The binder covered a largely acidic patch on an acyl carrier protein from Burkholderiales. This surface ran from a helix bearing exposed aspartates, past a pair of lysines, to an acidic loop and a helical turn carrying a glutamate and a tyrosine.

Target sequence: MNASPSQTASLQADTVSDWLVDYLARKLSIDPKKIDTEATFAEYGVDSMIAIVMSGDLSSWAACDLNPTALYEYPSISALSQHICELKGQGALAAGSMA

Starting antibody Fv: VH: QVQLVQSGAEVKKPGASVKVSCKGSGYHFRRLDIHWVRQAPGQRLEWIGEIWPYDGETRYNQKFKGRVTLTVDISASTAYMELSSLRSEDTAVYYCARNRPIFKRFDIWGQGTLVTVSS VL: DVVMTQSPLSLPVTPGEPASISCRSSQSLQDSDGYNYLNWYLQKPGQSPQLLIYGASNQASGVPDRFSGSGSGTDFTLKISRVEAEDVGVYYCMQSLETPYTFGQGTKVEIK

Predicted starting complex, target first:
């Protein structure tokens, strides 16, 4: 079960990847073991409507601002989860540097 | 970079066991299954079995009749193959490979581990 | 077990010319969705296998366009439109429809 992270929850790429696997399995009504984290979202039949809803839900869950084009630049669970991990790390690093 | 790195060559006597490791990096290790394949000198590739790291579920080639055990250490991103009751015909290069659940293909292979069984 | 049979087993080639390898399975590799669980691998000298083609005809990432696959059901073909020196090695077909996954005998491609 992938509950929403607390403010102190790990933002490791693997945690984001697990959330995305469970999210897509529910949205597409398929077995999570058939989700290929290296395949593109297009290969699953993720259309633009699902992509928009997923990016909003992901942004809310991860507490980060996703660039609207992120799913096109990072079009797999593996790539997108790494990107989210970097965004959360950059935010933490930037706050420390600016302080 | 996605890669699978295996442990080094082993020399064993008949009746012993061998445990080969396969460390994955650069991808979400626990969400893609690991398969094991061997190649004896001059022979075709032979599938040994598979393991799903997330839940430890395994499937084995019946040819090995319970002599093989596949395990994972998720925290170390490492899969293991243990082959017991070794015979001279088990001399082979042993490979681990990452399977893609979509369209079931081995897209990344380890470098191979030579296991030599001789008296 | 599904038996995979390749021909030829040895294929001497001249660089720049086409090459073709056949793979035949003892039963259909096509599932109910029409997908063919047939993969092609190249094992270059001293290296581990590398994926070339999956699903009979889909080119794997990073594989040169000169490699193509075709076929359905029980009969499959790998083609190299213009063989290069770096293409030498042993080519294997593999079925992934059902366990145990099984490989063909291999086709050794070498420069003549």
């Amino acid at each position: 079960m992938n509950a929403s992270p607390s403010q102190t929850a790990s933002l490791q790429a693997d945690t984001v990847s697990d959330w995305l696997v469970d999210y897509l399995a529910r949205k597409l009504s398929i077995d999570p073991k058939k989700i290929d984290t290296e395949a593109t979202f297009a290969e699953y039949g993720v259309d633009s409507m699902i992509a928009i809803v997923m990016s909003g839900d992901l942004s809310s869950w991860a507490a980060c601002d996703l660039n609207p084009t992120a799913l096109y630049e990072y079009p797999s669970i593996s790539a997108l989860s790494q990107h989210i991990c970097e965004l959360k790390g950059q935010g933490a690093l930037a706050a420390g540097s600016m302080a | 970079q996605v890669q699978l790195v295996q442990s080094g060559a082993e020399v064993k006597k008949p009746g012993a066991s061998v445990k080969v490791s396969c460390k994955g990096s650069g991808y979400h290790f626990r969400r893609l299954d690991i398969h094991w394949v061997r190649q004896a000198p001059g022979q075709r590739l032979e599938w040994i079995g598979e393991i799903w790291p997330y839940d430890g579920e395994t499937r084995y080639n019946q040819k090995f009749k319970g002599r093989v055990t596949l395990t994972v250490d998720i925290s170390a991103s490492t899969a293991y193959m243990e082959l017991s009751s070794l015979r001279s015909e088990d001399t082979a290069v042993y490979y681990c490979a990452r399977n893609r659940p979509i369209f079931k293909r081995f897209d990344i292979w380890g470098q191979g581990t030579l296991v030599t069984v001789s008296s | 077990d599904v038996v995979m049979t390749q021909s030829p087993l040895s294929l001497p080639v001249t660089p720049g010319e086409p090459a073709s390898i056949s793979c035949r399975s003892s039963q259909s590799l096509q599932d109910s969705d029409g997908y063919n669980y047939l993969n092609w691998y190249l094992q270059k000298p001293g290296q581990s296998p590398q994926l070339l083609i999956y699903g009979a005809s889909n080119q794997a990432s990073g594989v040169p366009d000169r490699f193509s696959g075709s076929g359905s059901g029980t009969d499959f073909t790998l083609k190299i439109s213009r063989v290069e020196a770096e293409d030498v090695g042993v080519y294997y077909c593999m079925q992934s429809l059902e366990t145990p996954y099984t490989f063909g005998q291999g086709t050794k491609v070498e420069i003549k």

All structures and outcomes here were computed from predicted models of the interface, and none was measured. The prefixes H: and L: mark the binder's heavy and light chains, and unprefixed residues belong to the target. Numbering is sequential along each chain and follows no antibody scheme. Each design was made from, and compared with, the best one so far, called the reference.

As a result of H:Ile102Lys, in CDR-H3, predicted affinity increased. Isoleucine had rested against Asp36 and Tyr44. Lysine kept both contacts, reached Glu43 and added a backbone hydrogen bond to Asp36. A long side chain with a positive tip plausibly suited this acidic corner, although no salt bridge appeared. This design became the reference.

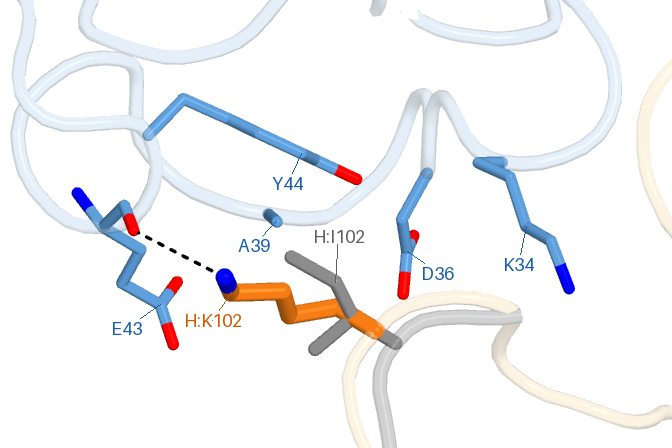
H:Ile102Lys, with the old side chain gray, the new one orange, and target residues including Asp36, Glu43 and Tyr44 blue. The close-ups each come from a single predicted structure, whose polar contacts are dashed; the text counts only contacts that most of the models share.

Grafting H:Arg30Ile + H:Tyr54Arg + H:Phe103Tyr onto the reference greatly loosened its modelled grip. In CDR-H1, isoleucine gave up the salt bridge from H:Arg30 to Asp18, while the new CDR-H2 arginine formed one with Asp22. Either ring at H:103 only grazed Glu43. Elsewhere, H:His28 lost Ser17 and H:Arg98 lost its bridge to Glu38, so the combined losses probably outweighed the new charge pair.

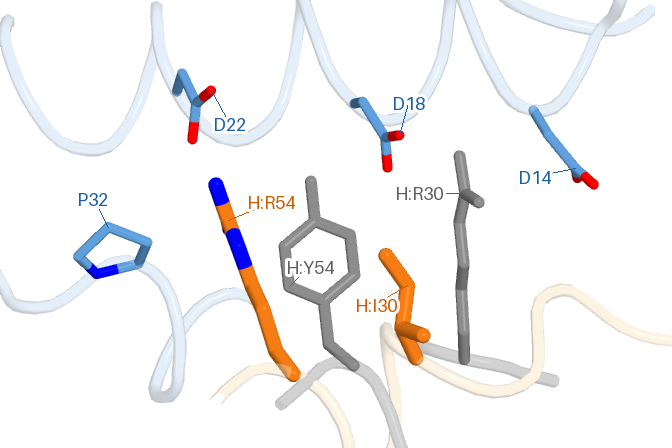
H:Arg30Ile + H:Tyr54Arg with Asp14, Asp18, Asp22 and Pro32.

H:Pro101Gln was predicted to render the binder about as potent at binding as the reference. This CDR-H3 proline had lain along Lys34, Ile35 and Asp36. Glutamine touched only Asp36 but made a backbone hydrogen bond there, apparently an even trade of packing for polar contact. The reference kept its proline.

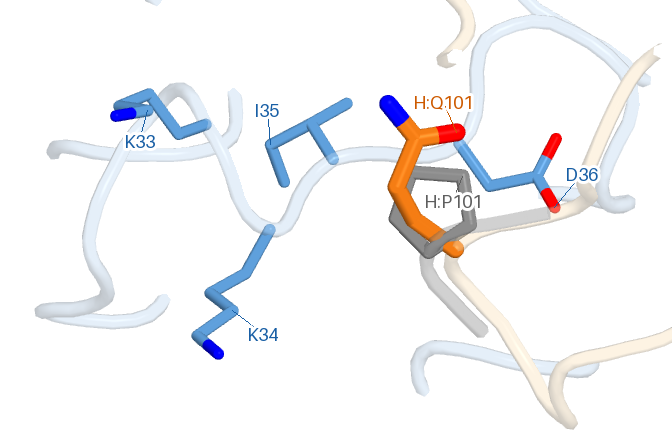
H:Pro101Gln beside the target stretch from Lys33 to Asp36.

Computed scoring of H:His28Ser + H:Leu32His + H:Pro101Trp placed the design far below the reference. H:His28 had touched Asp14 and hydrogen-bonded to Ser17, H:Leu32 had skimmed the acidic loop, and H:Pro101 had packed along its start. The variant could not be placed reliably on the target, so its contacts were unknown and no single replacement could be blamed.

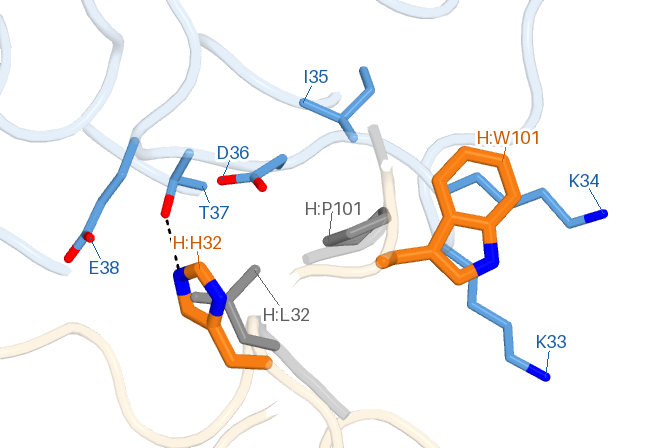
H:Leu32His + H:Pro101Trp with the target stretch from Lys33 to Glu38.

H:Asp55Gly left the binder's predicted hold looser than the reference's. This CDR-H2 aspartate had formed a salt bridge with Lys33, and glycine, lacking a side chain, made no lasting contact. The lost charge pair was the likely cost, perhaps with added loop flexibility. The aspartate stayed.

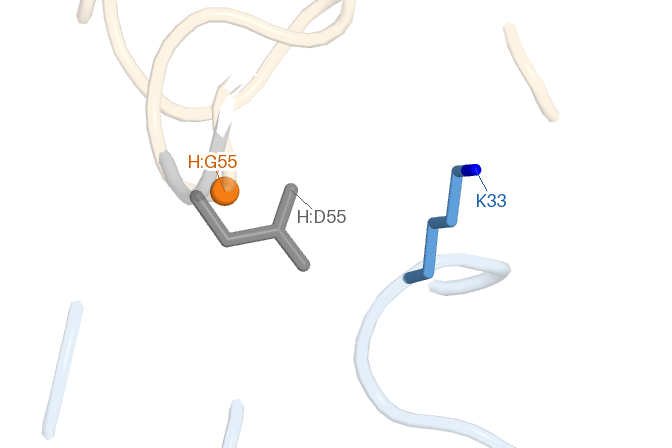
H:Asp55Gly with target Lys33.

With H:Leu32Tyr + H:Lys102Leu + H:Arg105Pro, predicted affinity fell steeply, and no dependable binding arrangement emerged. H:Lys102 had engaged Asp36, Glu43 and Tyr44, whereas the other two residues had only brushed the acidic loop. Removing two positive charges near that loop may have hurt, as may a proline's constraint on CDR-H3, but the effects could not be separated.

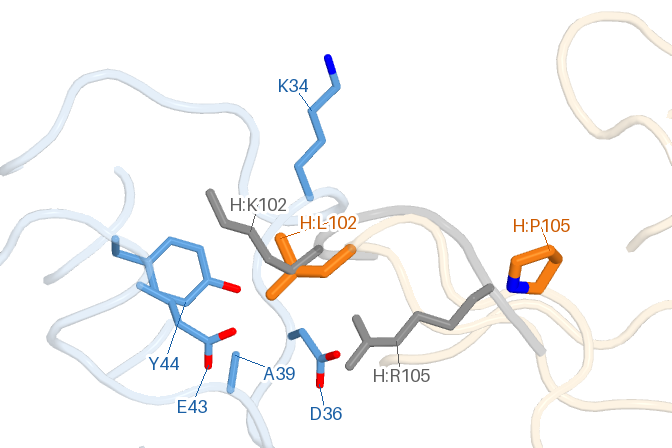
H:Lys102Leu + H:Arg105Pro with Asp36, Glu43 and Tyr44.

Introducing H:Tyr27Asn + H:Arg31Tyr + H:Lys102Asn into the reference weakened its modelled grip. H:Asn27 found a hydrogen bond to Gln82, where tyrosine had merely grazed Glu38. H:Tyr31 still lay against Val21 and Thr37 but replaced arginine's salt bridge to Asp18 with hydrogen bonds. The shorter H:Asn102 kept only its packing against Asp36. Taken together, neutral polar groups seemed poor substitutes for these positive charges.

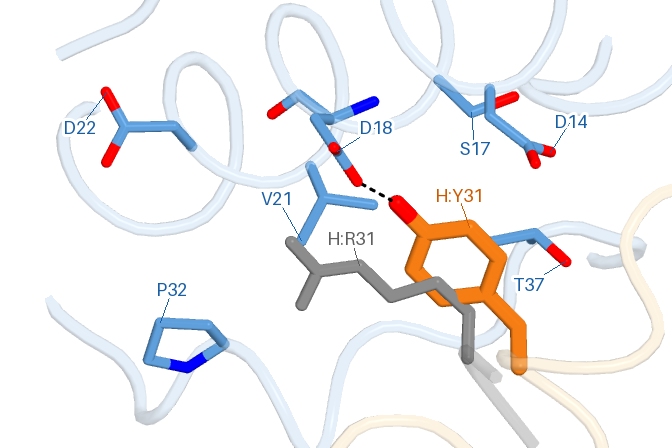
H:Arg31Tyr with Ser17, Asp18, Val21 and Thr37.

H:His28Tyr, in CDR-H1, was expected to make the binder more potent at binding than the reference. Histidine had covered Asp14 and Ser17. The larger ring extended over Asp18 as well and hydrogen-bonded to it instead of Ser17. Broader coverage of the helix apparently outweighed the loss of the bridge from H:Arg30 to Asp18, and the tyrosine was carried forward.

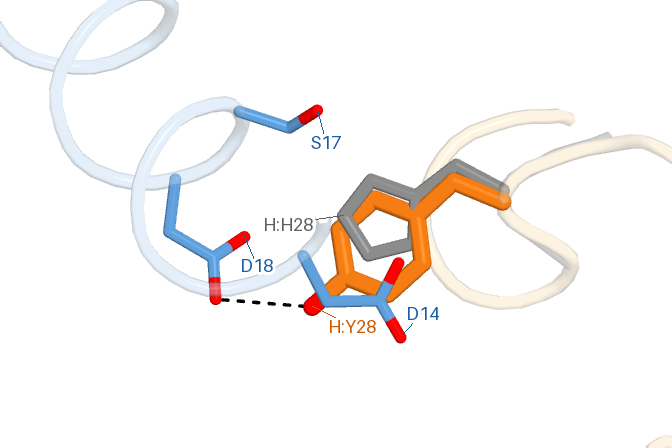
H:His28Tyr with Asp14, Ser17 and Asp18.

Scoring of the model for H:Tyr28Val + H:Leu32Asn put it below the reference. Valine lost the tyrosine's contacts with the helix, probably for lack of reach, and asparagine lost the contact leucine had by now made with Asp36. H:Lys102 also let go of Glu43. H:Arg30 regained Asp18, but this did not seem to compensate.

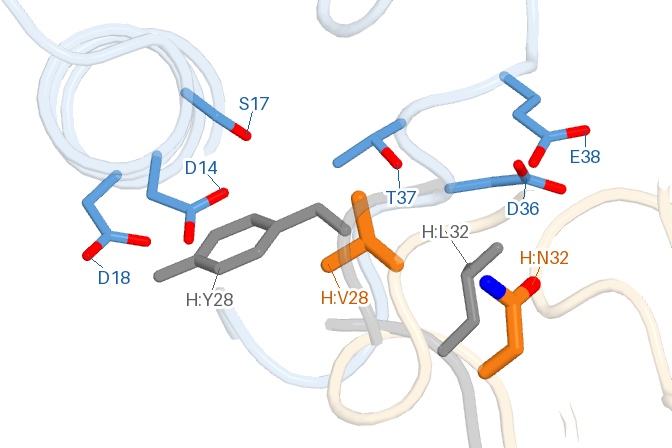
H:Tyr28Val + H:Leu32Asn with Asp14, Ser17, Asp18 and Asp36.

H:Trp52Tyr left the computed hold on the target about as it was. Both aromatic side chains lay against Lys33, suggesting that a smaller ring could serve at this CDR-H2 position. Meanwhile H:Arg31 gained a salt bridge to Asp22 and lost touch with Thr37. The replacement was not kept.

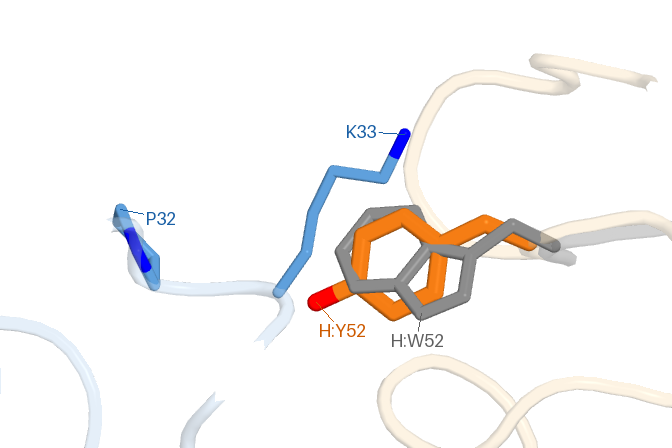
H:Trp52Tyr beside Pro32 and Lys33.

As a result of H:Tyr28Arg + H:Leu32Phe, predicted affinity rose. Arginine exchanged the ring's broad packing for salt bridges to Asp14 and Asp18 and a hydrogen bond to Ser17, a natural match for an acidic helix. Phenylalanine leaned on Glu38, where leucine had met Asp36. H:Arg30 took over H:Arg31's bridge to Asp18, and H:Arg31 bonded to the backbone of Pro32 and Ile35. Both replacements entered the reference, their separate contributions unknown.

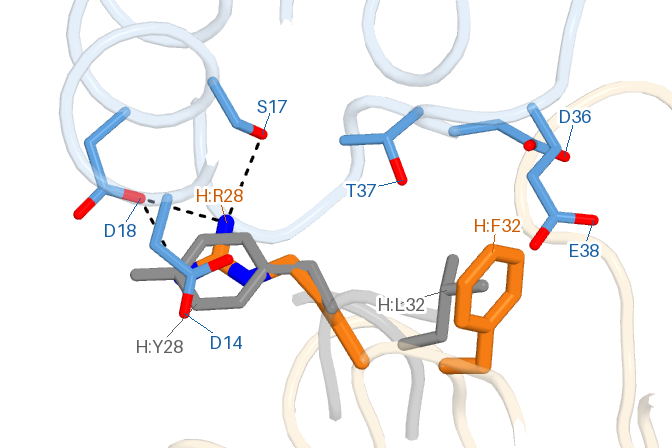
H:Tyr28Arg + H:Leu32Phe with Asp14, Asp18, Asp36 and Glu38.

Grafting H:Pro101Gln onto this newer reference left its predicted grip essentially unchanged. Glutamine kept contact with Lys34 and swapped proline's packing against Asp36 for a backbone hydrogen bond, while H:Lys102 recovered Glu43. Once more the exchange seemed to balance, and the reference stood.

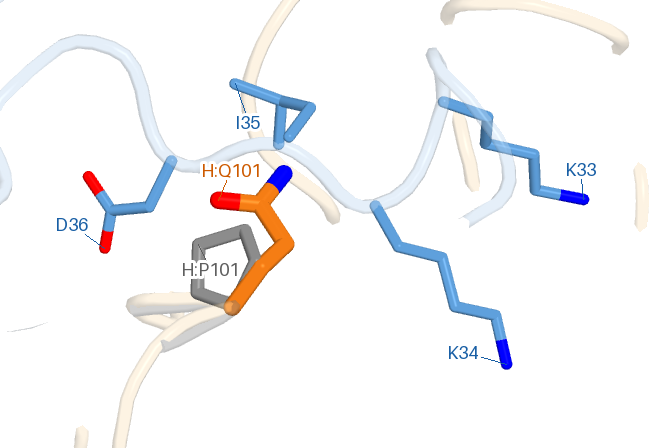
H:Pro101Gln with Lys33, Lys34, Ile35 and Asp36.

H:Lys102Asp was predicted to render the binder far less potent at binding. Lysine had bonded to Asp36 and lain against Ala39 and Tyr44, but the variant yielded no trustworthy complex for comparison. A short, negative side chain would probably be repelled by Asp36 and Glu43. That reading agreed with lysine's earlier advantage over isoleucine, and the lysine stayed.

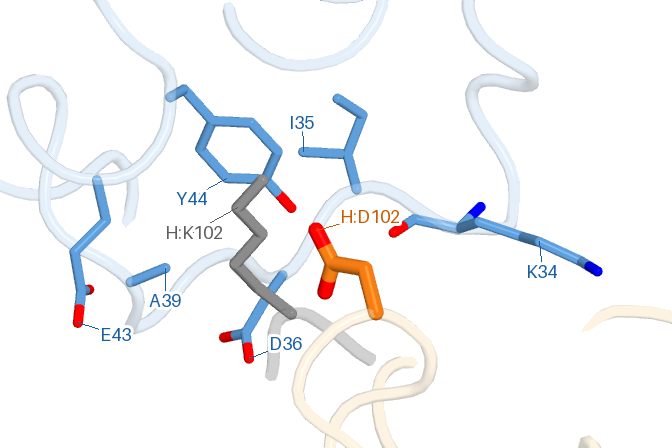
H:Lys102Asp, overlaid on the reference's pose, with Asp36, Ala39, Glu43 and Tyr44.

Computed scoring of H:Arg28Tyr + H:Asn99Leu + L:Gln59Arg placed the design below the reference. Tyrosine gave up the salt bridges to Asp14 and Asp18 and resumed its packing on the helix. Neither H:99 in CDR-H3 nor L:59 in CDR-L2 touched the target steadily before or after, though either could have acted indirectly. Scattered contacts were lost, including that of H:Lys102 with Ala39, but they did not reveal which replacement was responsible.

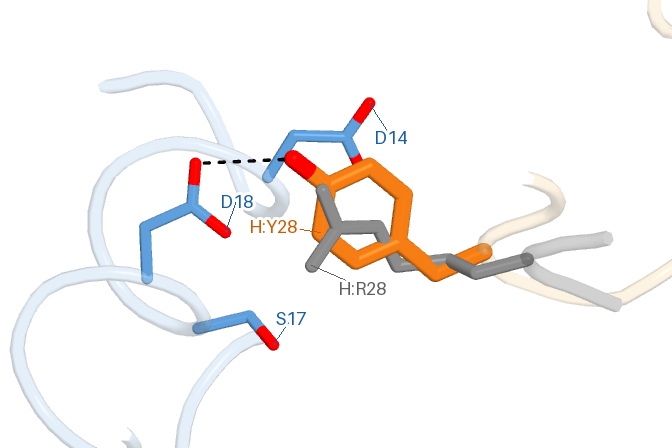
H:Arg28Tyr with Asp14, Ser17 and Asp18.

H:Arg28Tyr + H:Trp52Phe + H:Pro101Gln left the binder's predicted hold tighter than the reference's. Tyrosine again traded salt bridges for packing and a hydrogen bond to Asp18, and H:Arg31 reclaimed the bridge to Asp18 from H:Arg30. Phenylalanine kept tryptophan's contact with Lys33 but not Lys34. Glutamine also left Lys34, lying against Ile35 and Asp36 with hydrogen bonds to Asp36 and the Lys33 backbone. Since glutamine alone had twice made little difference, the gain may have depended on the combination, though H:Trp52Phe was never tried alone. All three were kept.

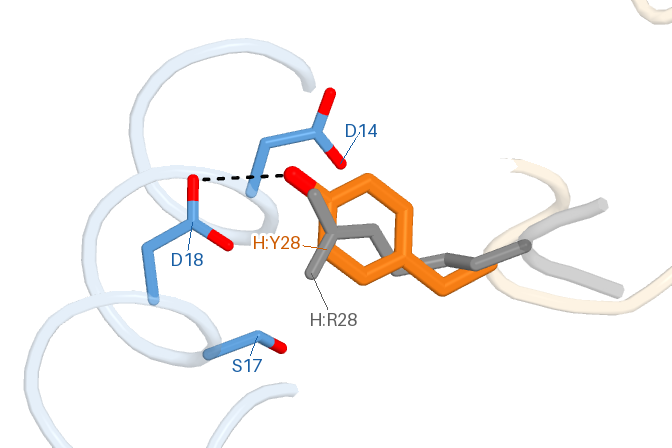
H:Arg28Tyr beside target Asp14, Ser17 and Asp18.

This last design was the best overall and was predicted to bind far better than the start, from which it differed by H:His28Tyr + H:Leu32Phe + H:Trp52Phe + H:Pro101Gln + H:Ile102Lys.

Final sequence: VH: QVQLVQSGAEVKKPGASVKVSCKGSGYYFRRFDIHWVRQAPGQRLEWIGEIFPYDGETRYNQKFKGRVTLTVDISASTAYMELSSLRSEDTAVYYCARNRQKFKRFDIWGQGTLVTVSS VL: DVVMTQSPLSLPVTPGEPASISCRSSQSLQDSDGYNYLNWYLQKPGQSPQLLIYGASNQASGVPDRFSGSGSGTDFTLKISRVEAEDVGVYYCMQSLETPYTFGQGTKVEIK

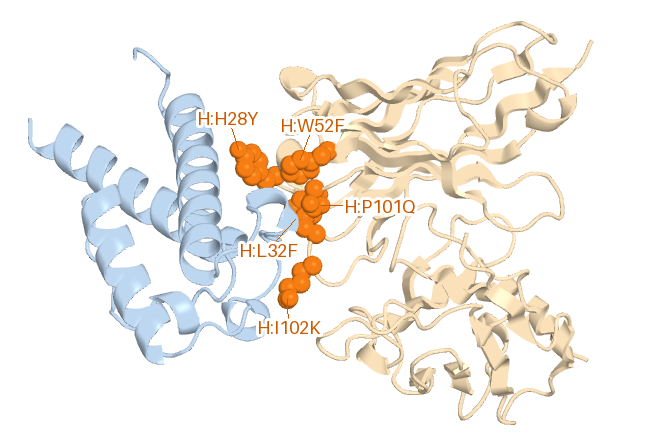
The whole final complex, with the target pale blue, the binder pale orange and the side chains that differ from the start as orange spheres.

The predictions favored a heavy-chain interface that met this target's acids with positive charges and aromatic rings. At the helix, H:28 did best with a large, hydrogen-bonding side chain, tyrosine or arginine, supported by H:Arg31. At the acidic loop, H:Arg98 paired with Glu38 and H:Arg100 with Asp36, while H:102 favored a lysine reaching toward Glu43 and Tyr44. Lys33 called for the opposite charge, supplied by H:Asp55 and H:Glu57 beside an aromatic ring at H:52. H:Phe32 and H:Gln101 were favored only as parts of combinations. The predictions argued most directly against an acid at H:102 and against removing the acid at H:55. Less certainly, because those replacements came in groups, they disfavored small side chains at H:28 and neutral ones at H:30, H:31 and H:102.